# Tuning a minibinder against a Bdelloidea LRR protein

The target is the disease resistance R13L4/SHOC-2-like LRR domain-containing protein from Bdelloidea.

Target sequence: MGNTHTANSGSTLKKHIETATKTGVLQYDNKKLKEISPGLCLPNLRTLSLNDNELQTIATEISLMVNLRNLSVRNNQIAQLPDCFGQLKKLENIQLAQNQLRSLPSSFASLNSLRQLVLSNNSFTTIPESILKLTNLQLLDLSSNQITQIPDQIQAIQVDELNLNDNRIAKISEHIRLCPRLKTLRIDRNNLALDAIPAGLLTDSNLSLLSFEGNRFDEKAFQGKEGYEQYMQRFTASRRKLE

Starting binder: DDRDDDRSELARLILREFRRLERSFRRLERRFRRALAKGGGGDNRAAYQDYRNDRYWFRQSLQDLFQDFLQVMRRR

Modelled complex:
Amino acid sequence: MGNTHTANSGSTLKKHIETATKTGVLQYDNKKLKEISPGLCLPNLRTLSLNDNELQTIATEISLMVNLRNLSVRNNQIAQLPDCFGQLKKLENIQLAQNQLRSLPSSFASLNSLRQLVLSNNSFTTIPESILKLTNLQLLDLSSNQITQIPDQIQAIQVDELNLNDNRIAKISEHIRLCPRLKTLRIDRNNLALDAIPAGLLTDSNLSLLSFEGNRFDEKAFQGKEGYEQYMQRFTASRRKLE
Amino acid sequence: DDRDDDRSELARLILREFRRLERSFRRLERRFRRALAKGGGGDNRAAYQDYRNDRYWFRQSLQDLFQDFLQVMRRR
Repeated sequence: MGNTHTANSGSTLKKHIETATKTGVLQYDNKKLKEISPGLCLPNLRTLSLNDNELQTIATEISLMVNLRNLSVRNNQIAQLPDCFGQLKKLENIQLAQNQLRSLPSSFASLNSLRQLVLSNNSFTTIPESILKLTNLQLLDLSSNQITQIPDQIQAIQVDELNLNDNRIAKISEHIRLCPRLKTLRIDRNNLALDAIPAGLLTDSNLSLLSFEGNRFDEKAFQGKEGYEQYMQRFTASRRKLE
Repeated sequence: DDRDDDRSELARLILREFRRLERSFRRLERRFRRALAKGGGGDNRAAYQDYRNDRYWFRQSLQDLFQDFLQVMRRR
């Protein structure tokens, strides 16, 4: 049982809120919290962590947190985000892993400061369209979902790194070669045959790292694929920069 | 005087939150190291990924607090 019966639980939250009013940081992880009360939605808050709680929703009062930059609500039971979430224009880093999300509100397209979005271990069956045009997004983690394909619309995505490990992907649009900044694509443990990897992704794209362990082909088969040598040139060049 | 005491109290509160956040990050780091030592498994892969992704969140949050602390100290 994670729940404690200590007399300080309620007073502890109040003290955290009082401190957060002054510091802009509220950390209230692993407290069996079931809801976000309006008192938690402090306008000056820059950083909010509510990991390992029992939240099923995020209250619309979260829109009051206009200065929020860093949000982590990992390992809760959230099934939907409210539409007002898109009003949080200063959000840069969002961690929502281990929830029950299947979609994002269309208002996510307004989160123009977003740099990192972690949605691993949720219930997505498609890549959410609302985030494809976010110009500052650098990292998207959709690993451990139930996504079945990478669609034509992927060409709009601006990320440097896309993690789709542990999904059900069997089809990848050839438009993926058109992603303007995609350097790293992780597709370990999907349902991909070798011919599902578009040759153009290897021959004429920006990709410098492809991970594919645990699909329907091995490294030896991949080495025989059209574009392997062009891909290896980019991979090798990227490794030399790290030296 | 009273204003200097208030600023000192705020600086202490910011440093306390900084240390709490840093301890949380160190726990995440230890979980990652344990997963790495064990070599594999589903939970271990999740721990590895969480660490890789959460580092940015922690680092940005700690930097914000440090900048807040510096601003408080500069307003003497």

All structures and effects on binding here are computational predictions, not measurements.

## The middle of the binder's second helix

The first variant changes the binder from G to R at position 42, R to I at position 52 and D to S at position 64. G42 has no stable contact, R52 forms a salt bridge with target E161, and D64 pairs with target R69 and hydrogen-bonds to N70. Predicted affinity decreases, and no reliable pose emerges. Giving up those charge pairs is a plausible cause.

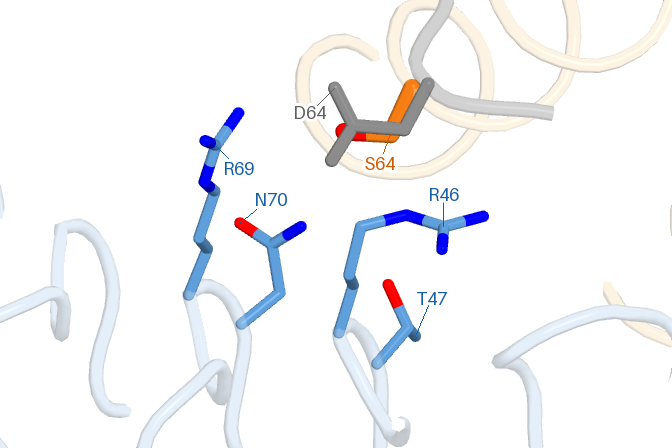
D to S at position 64 near target R46, R69 and N70, with the old side chain gray, the new one orange and target residues blue. In every panel, a dashed line is a polar contact in that particular model; a bond that most other predictions lack is treated as absent in the text.

Next come I to L at position 14, W to M at position 57, Q to R at position 63 and D to N at position 64. I14 rests on target T23, W57 covers a patch including target T47, N70, S72 and N93, Q63 has no regular partner, and D64 pairs with target R69. The calculation disfavors the set and cannot place it confidently. Neutralizing D64 is again a suspect.

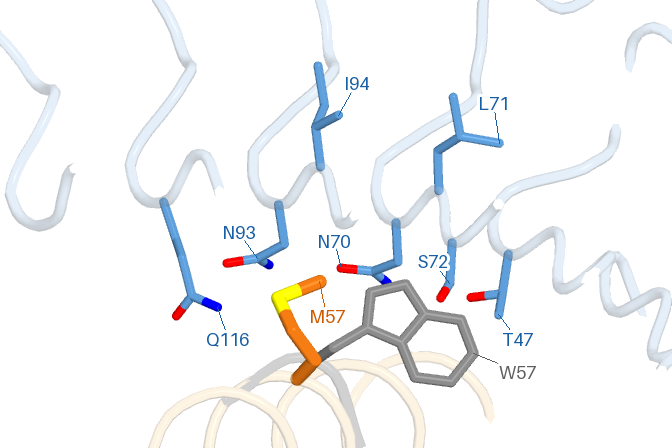
W to M at position 57, overlaid on the earlier pose near target T47, N70, S72 and N93.

Another variant combines Y to R at position 48, N to T at position 53 and W to I at position 57. Y48 makes no lasting contact, while N53, a helical turn from W57, touches target V118 and hydrogen-bonds to D141. Predicted affinity falls. The pose is too uncertain to show why, and the starting design remains the running best.

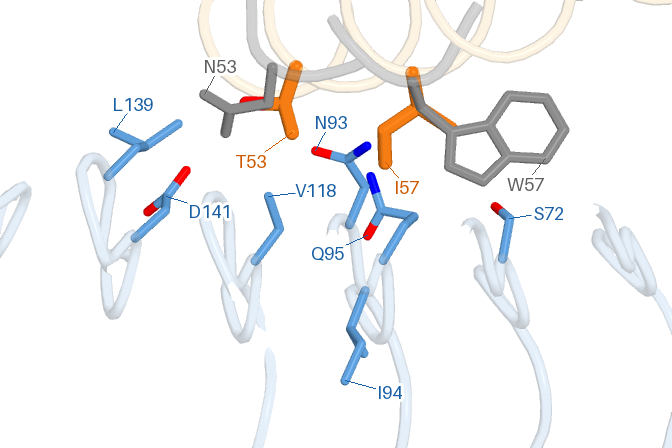
W to I at position 57 and N to T at position 53, near target N93, V118 and D141.

The fourth variant takes G to R at position 42, Y to R at position 48, Y to S at position 56 and Q to S at position 60. Y56 leans on target Q116, Q60 grazes target N70 and N93, and the other two lack steady partners. This set is favored by the calculation and becomes the running best. S56 hydrogen-bonds to target N93 and S60 to N70, while neither arginine finds a stable contact. Short hydroxyl side chains may suit this polar surface, though no edit is isolated.

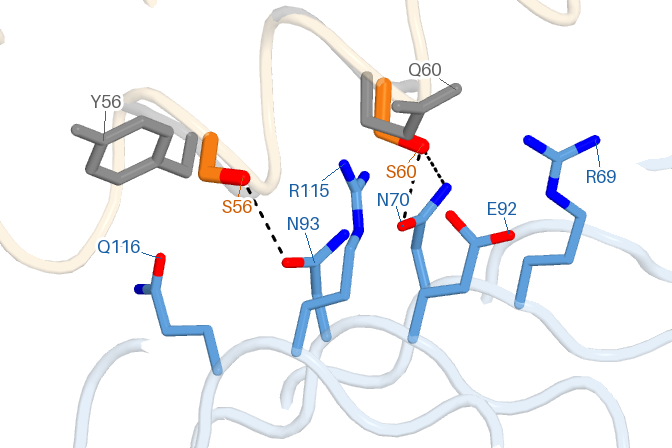
Q to S at position 60 and Y to S at position 56, near target N70, N93 and Q116.

On that background come E to I at position 29, N to T at position 53 and W to I at position 57. E29 has no regular contact, N53 meets target Q116, V118 and D141, and W57 still covers its patch. Predicted affinity decreases sharply. The pose shifts, with T53 on target Q116 and V118 and I57 reaching only N70 and N93. Binder Q49 and S61 lose hydrogen bonds, so the new seating may be poorer in this setting.

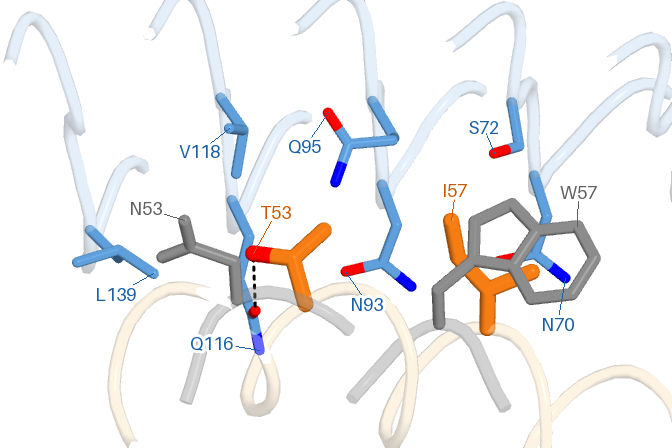
W to I at position 57 and N to T at position 53, beside target N70, N93, Q116 and V118.

## Both helices and the target's N-terminal region

The next edits are S to Q at position 24, Q to G at position 49 and S to T at position 61. S24 skims target Q27, Q49 hydrogen-bonds to target D141, and S61 to target T47 and N70. Predicted affinity increases, making this the running best. Q24 now hydrogen-bonds to target Q27, as does binder R20, while G49 gives up its contact. T61 keeps its hydrogen bonds and also meets target V25, probably through its added methyl group.

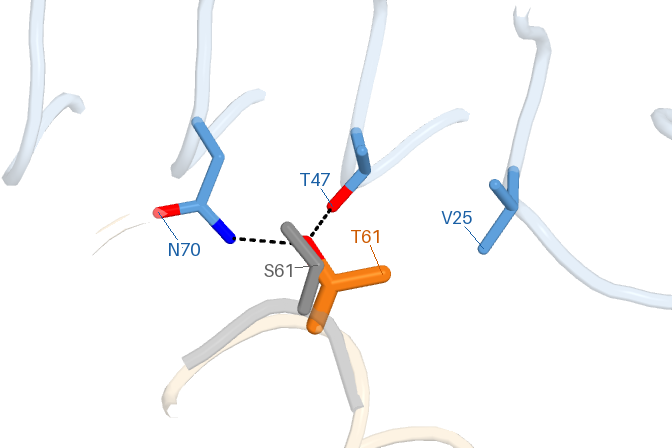
S to T at position 61, beside target V25, T47 and N70.

Now take E to S at position 9, L to F at position 13, R to A at position 45 and D to Q at position 68. E9 has no steady partner, L13 nestles against target T19, K22 and T23, R45 lies against target R189, and D68 pairs with target R46. The calculation strongly disfavors this variant. F13 retains only target K22, A45 loses contact, and Q68 hydrogen-bonds to the backbone of target T23. Reduced packing and the loss of D68's charge could both matter.

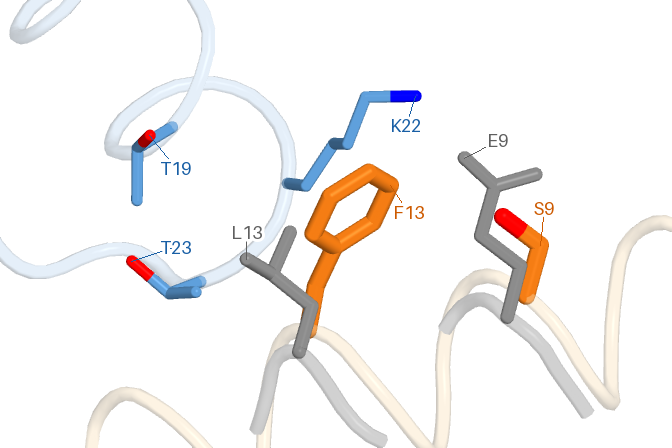
L to F at position 13 and E to S at position 9, near target T19, K22 and T23.

The eighth variant has E to N at position 17, S to T at position 60, D to W at position 64 and L to Y at position 65. E17 brushes target T19, T23 and V25, S60 bonds to target N70, D64 sits against target R46 and R69, and L65 rests on target V25. Predicted affinity drops steeply, with no dependable pose. Adjacent aromatics may crowd the surface, and tryptophan cannot replace a salt bridge.

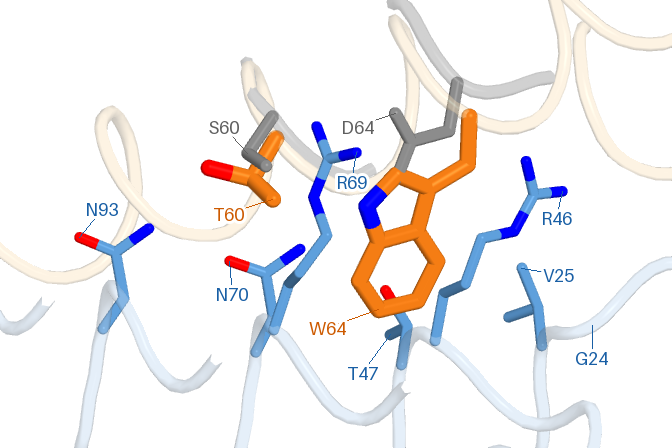
D to W at position 64 and S to T at position 60, overlaid on the earlier pose near target R46, R69 and N70.

Another combines L to N at position 13, R to N at position 52 and D to L at position 68. These sites face the target's T19, K22 and T23 patch, its like-charged R186, and its R46, respectively. The result is heavily disfavored by the calculation. N13 hardly reaches target K22 and T23, N52 only grazes Q116, and L68 settles on T23. As with the earlier edits at 13 and 68, packing and a salt bridge disappear together, so their likely costs cannot be separated.

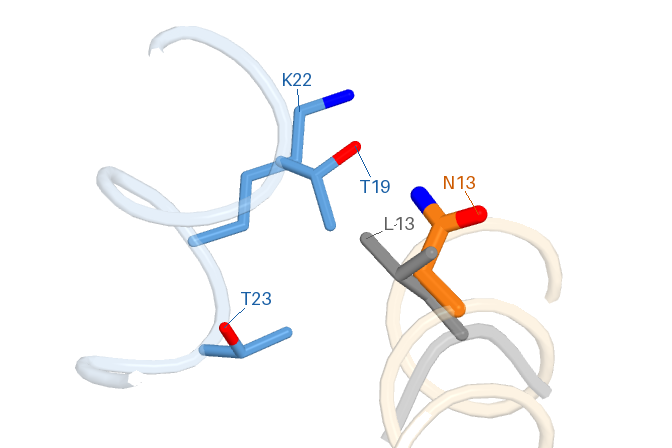
L to N at position 13, beside target T19, K22 and T23.

Then come L to D at position 10, R to F at position 20 and S to A at position 60. L10 lightly touches target K22, while R20 and S60 hydrogen-bond to target Q27 and N70. Predicted affinity decreases greatly, and the placement is unreliable. Neither the phenylalanine nor the alanine side chain can supply those bonds, which may explain it.

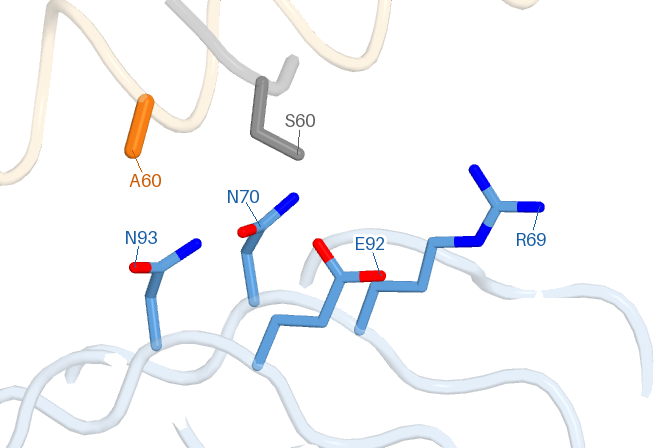
S to A at position 60, near target R69, N70 and N93.

The following variant makes L to V at position 21, Q to A at position 24 and L to K at position 65. L21 skims target V25 and Q27, Q24 bonds to Q27, and L65 lies on V25. The calculation disfavors it by a wide margin and yields no trustworthy pose. Losing a hydrogen bond while putting a charge beside a valine is probably costly.

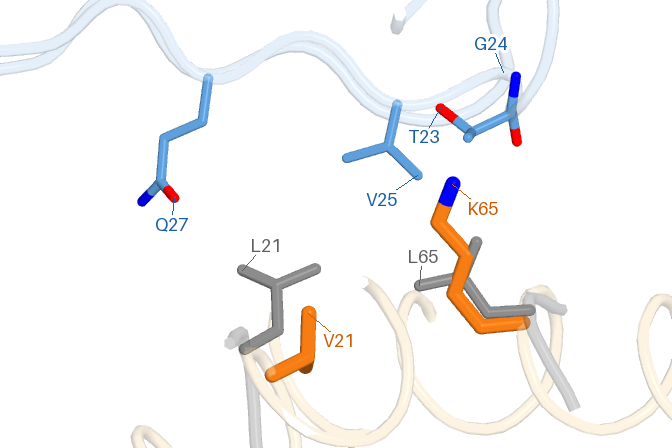
L to K at position 65 and L to V at position 21, overlaid on the earlier pose near target V25 and Q27.

Consider next I to L at position 14, S to K at position 60 and D to H at position 64. I14 just reaches target T23, S60 bonds to target N70, and D64 pairs with target R69. Predicted affinity is much lower. Yet L14 packs against target T23, K60 forms a salt bridge with E92, and H64 lies against R46 and R69. These contacts apparently fail to make up for the serine's hydrogen bond and the aspartate's charge.

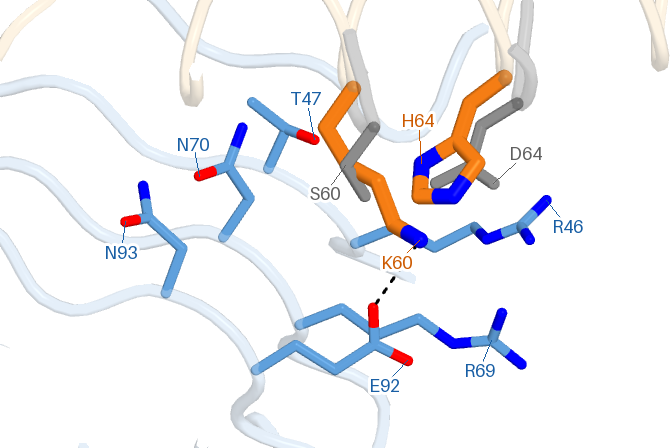
D to H at position 64 and S to K at position 60, near target R46, R69, N70 and E92.

A variant confined to the first helix has E to S at position 9, L to I at position 10, L to N at position 13 and L to K at position 21. Of these, only L13 is firmly seated, on target T19, K22 and T23. This is strongly disfavored by the calculation, with no credible pose. Polar replacements for leucines may weaken the interface or the binder's own helix packing.

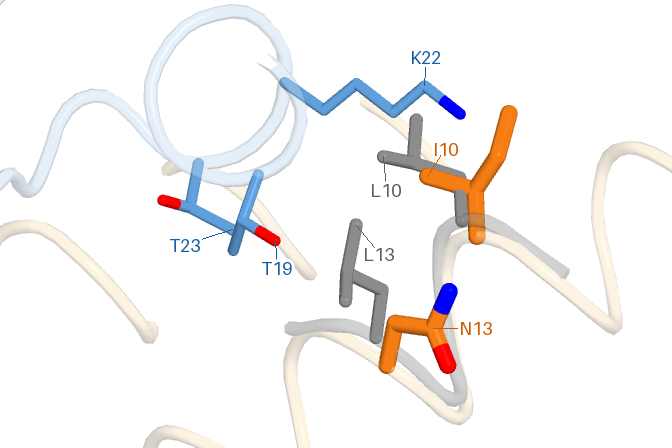
L to N at position 13 and L to I at position 10, overlaid on the earlier pose near target T19, K22 and T23.

## Around target R74 and Q95

Here the edits are L to I at position 10, Q to F at position 24 and D to P at position 54. L10 grazes target K22, Q24 bonds to target Q27, and D54 pairs with target R74 and hydrogen-bonds to Q95. Predicted affinity falls sharply, and the pose is unresolved. Proline removes the acid and probably distorts the helix, while F24 cannot keep its predecessor's hydrogen bond.

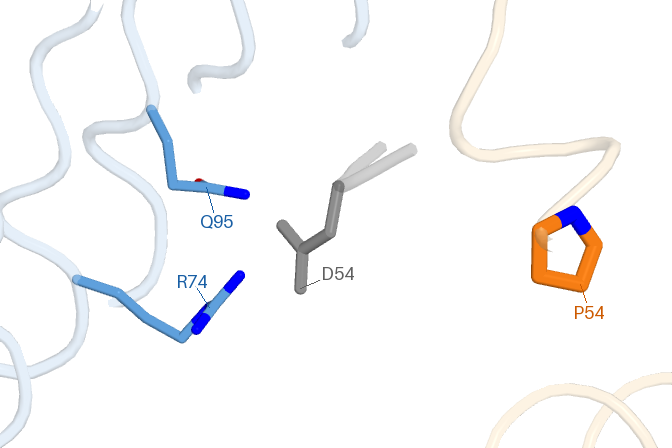
D to P at position 54, overlaid on the earlier pose beside target R74 and Q95.

Another variant brings D to S at position 50, N to T at position 53 and W to I at position 57. D50 has no stable contact, N53 meets target Q116, V118 and D141, and W57 covers target T47, S49, N70 and S72. Predicted affinity increases, and all three edits are kept. S50 hydrogen-bonds to target R74 and Q95, T53 engages Q116 and V118, and I57 rests on N70 and N93. Binder R52 also gains a salt bridge to target D160.

The same edits at 53 and 57 appeared in two disfavored variants, so their value seems to depend on context. S50 may help the smaller side chains seat well, but the background and accompanying edits differ too.

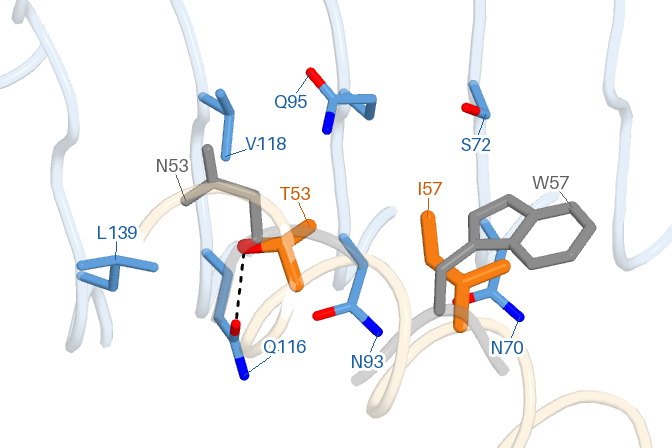
W to I at position 57 and N to T at position 53, near target N70, N93, Q116 and V118.

## What the predictions favor

That last variant is the overall best, with a confidently modelled interface and predicted affinity far above the start. It carries the edits of the fourth, sixth and fifteenth variants.

Final binder: DDRDDDRSELARLILREFRRLERQFRRLERRFRRALAKGGGRDNRAARGSYRTDRSIFRSTLQDLFQDFLQVMRRR

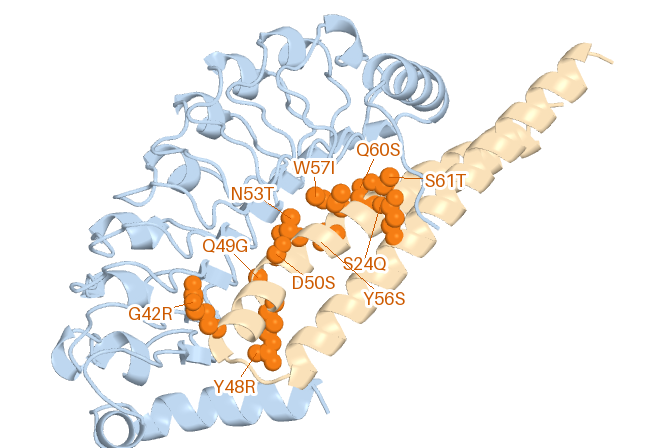
The final complex, with the target pale blue, the binder pale orange and side chains that differ from the start as orange spheres.

Since edits always came in groups, single-position preferences are inferences. The predictions favor acids at binder positions 54, 64 and 68, facing target R74, R69 and R46. In the best model, binder R45 pairs with target D188 and E213, and R52 with D160 and E161.

Along the second helix, they favor compact hydroxyl side chains: serine at 50, 56 and 60 and threonine at 53 and 61, bonding to target R74, Q95, Q116, N70 and T47. Isoleucine at 57 is favored only in the combination that includes S50 and T53. Leucines at 13 and 65 cover target T19, K22, T23 and V25, while binder R20 and Q24 supply hydrogen bonds to target Q27.

The calculations argue against removing those acids, replacing those leucines with polar or aromatic residues, enlarging S60 or stripping its hydroxyl, losing the bonds to target Q27, and putting proline inside the second helix.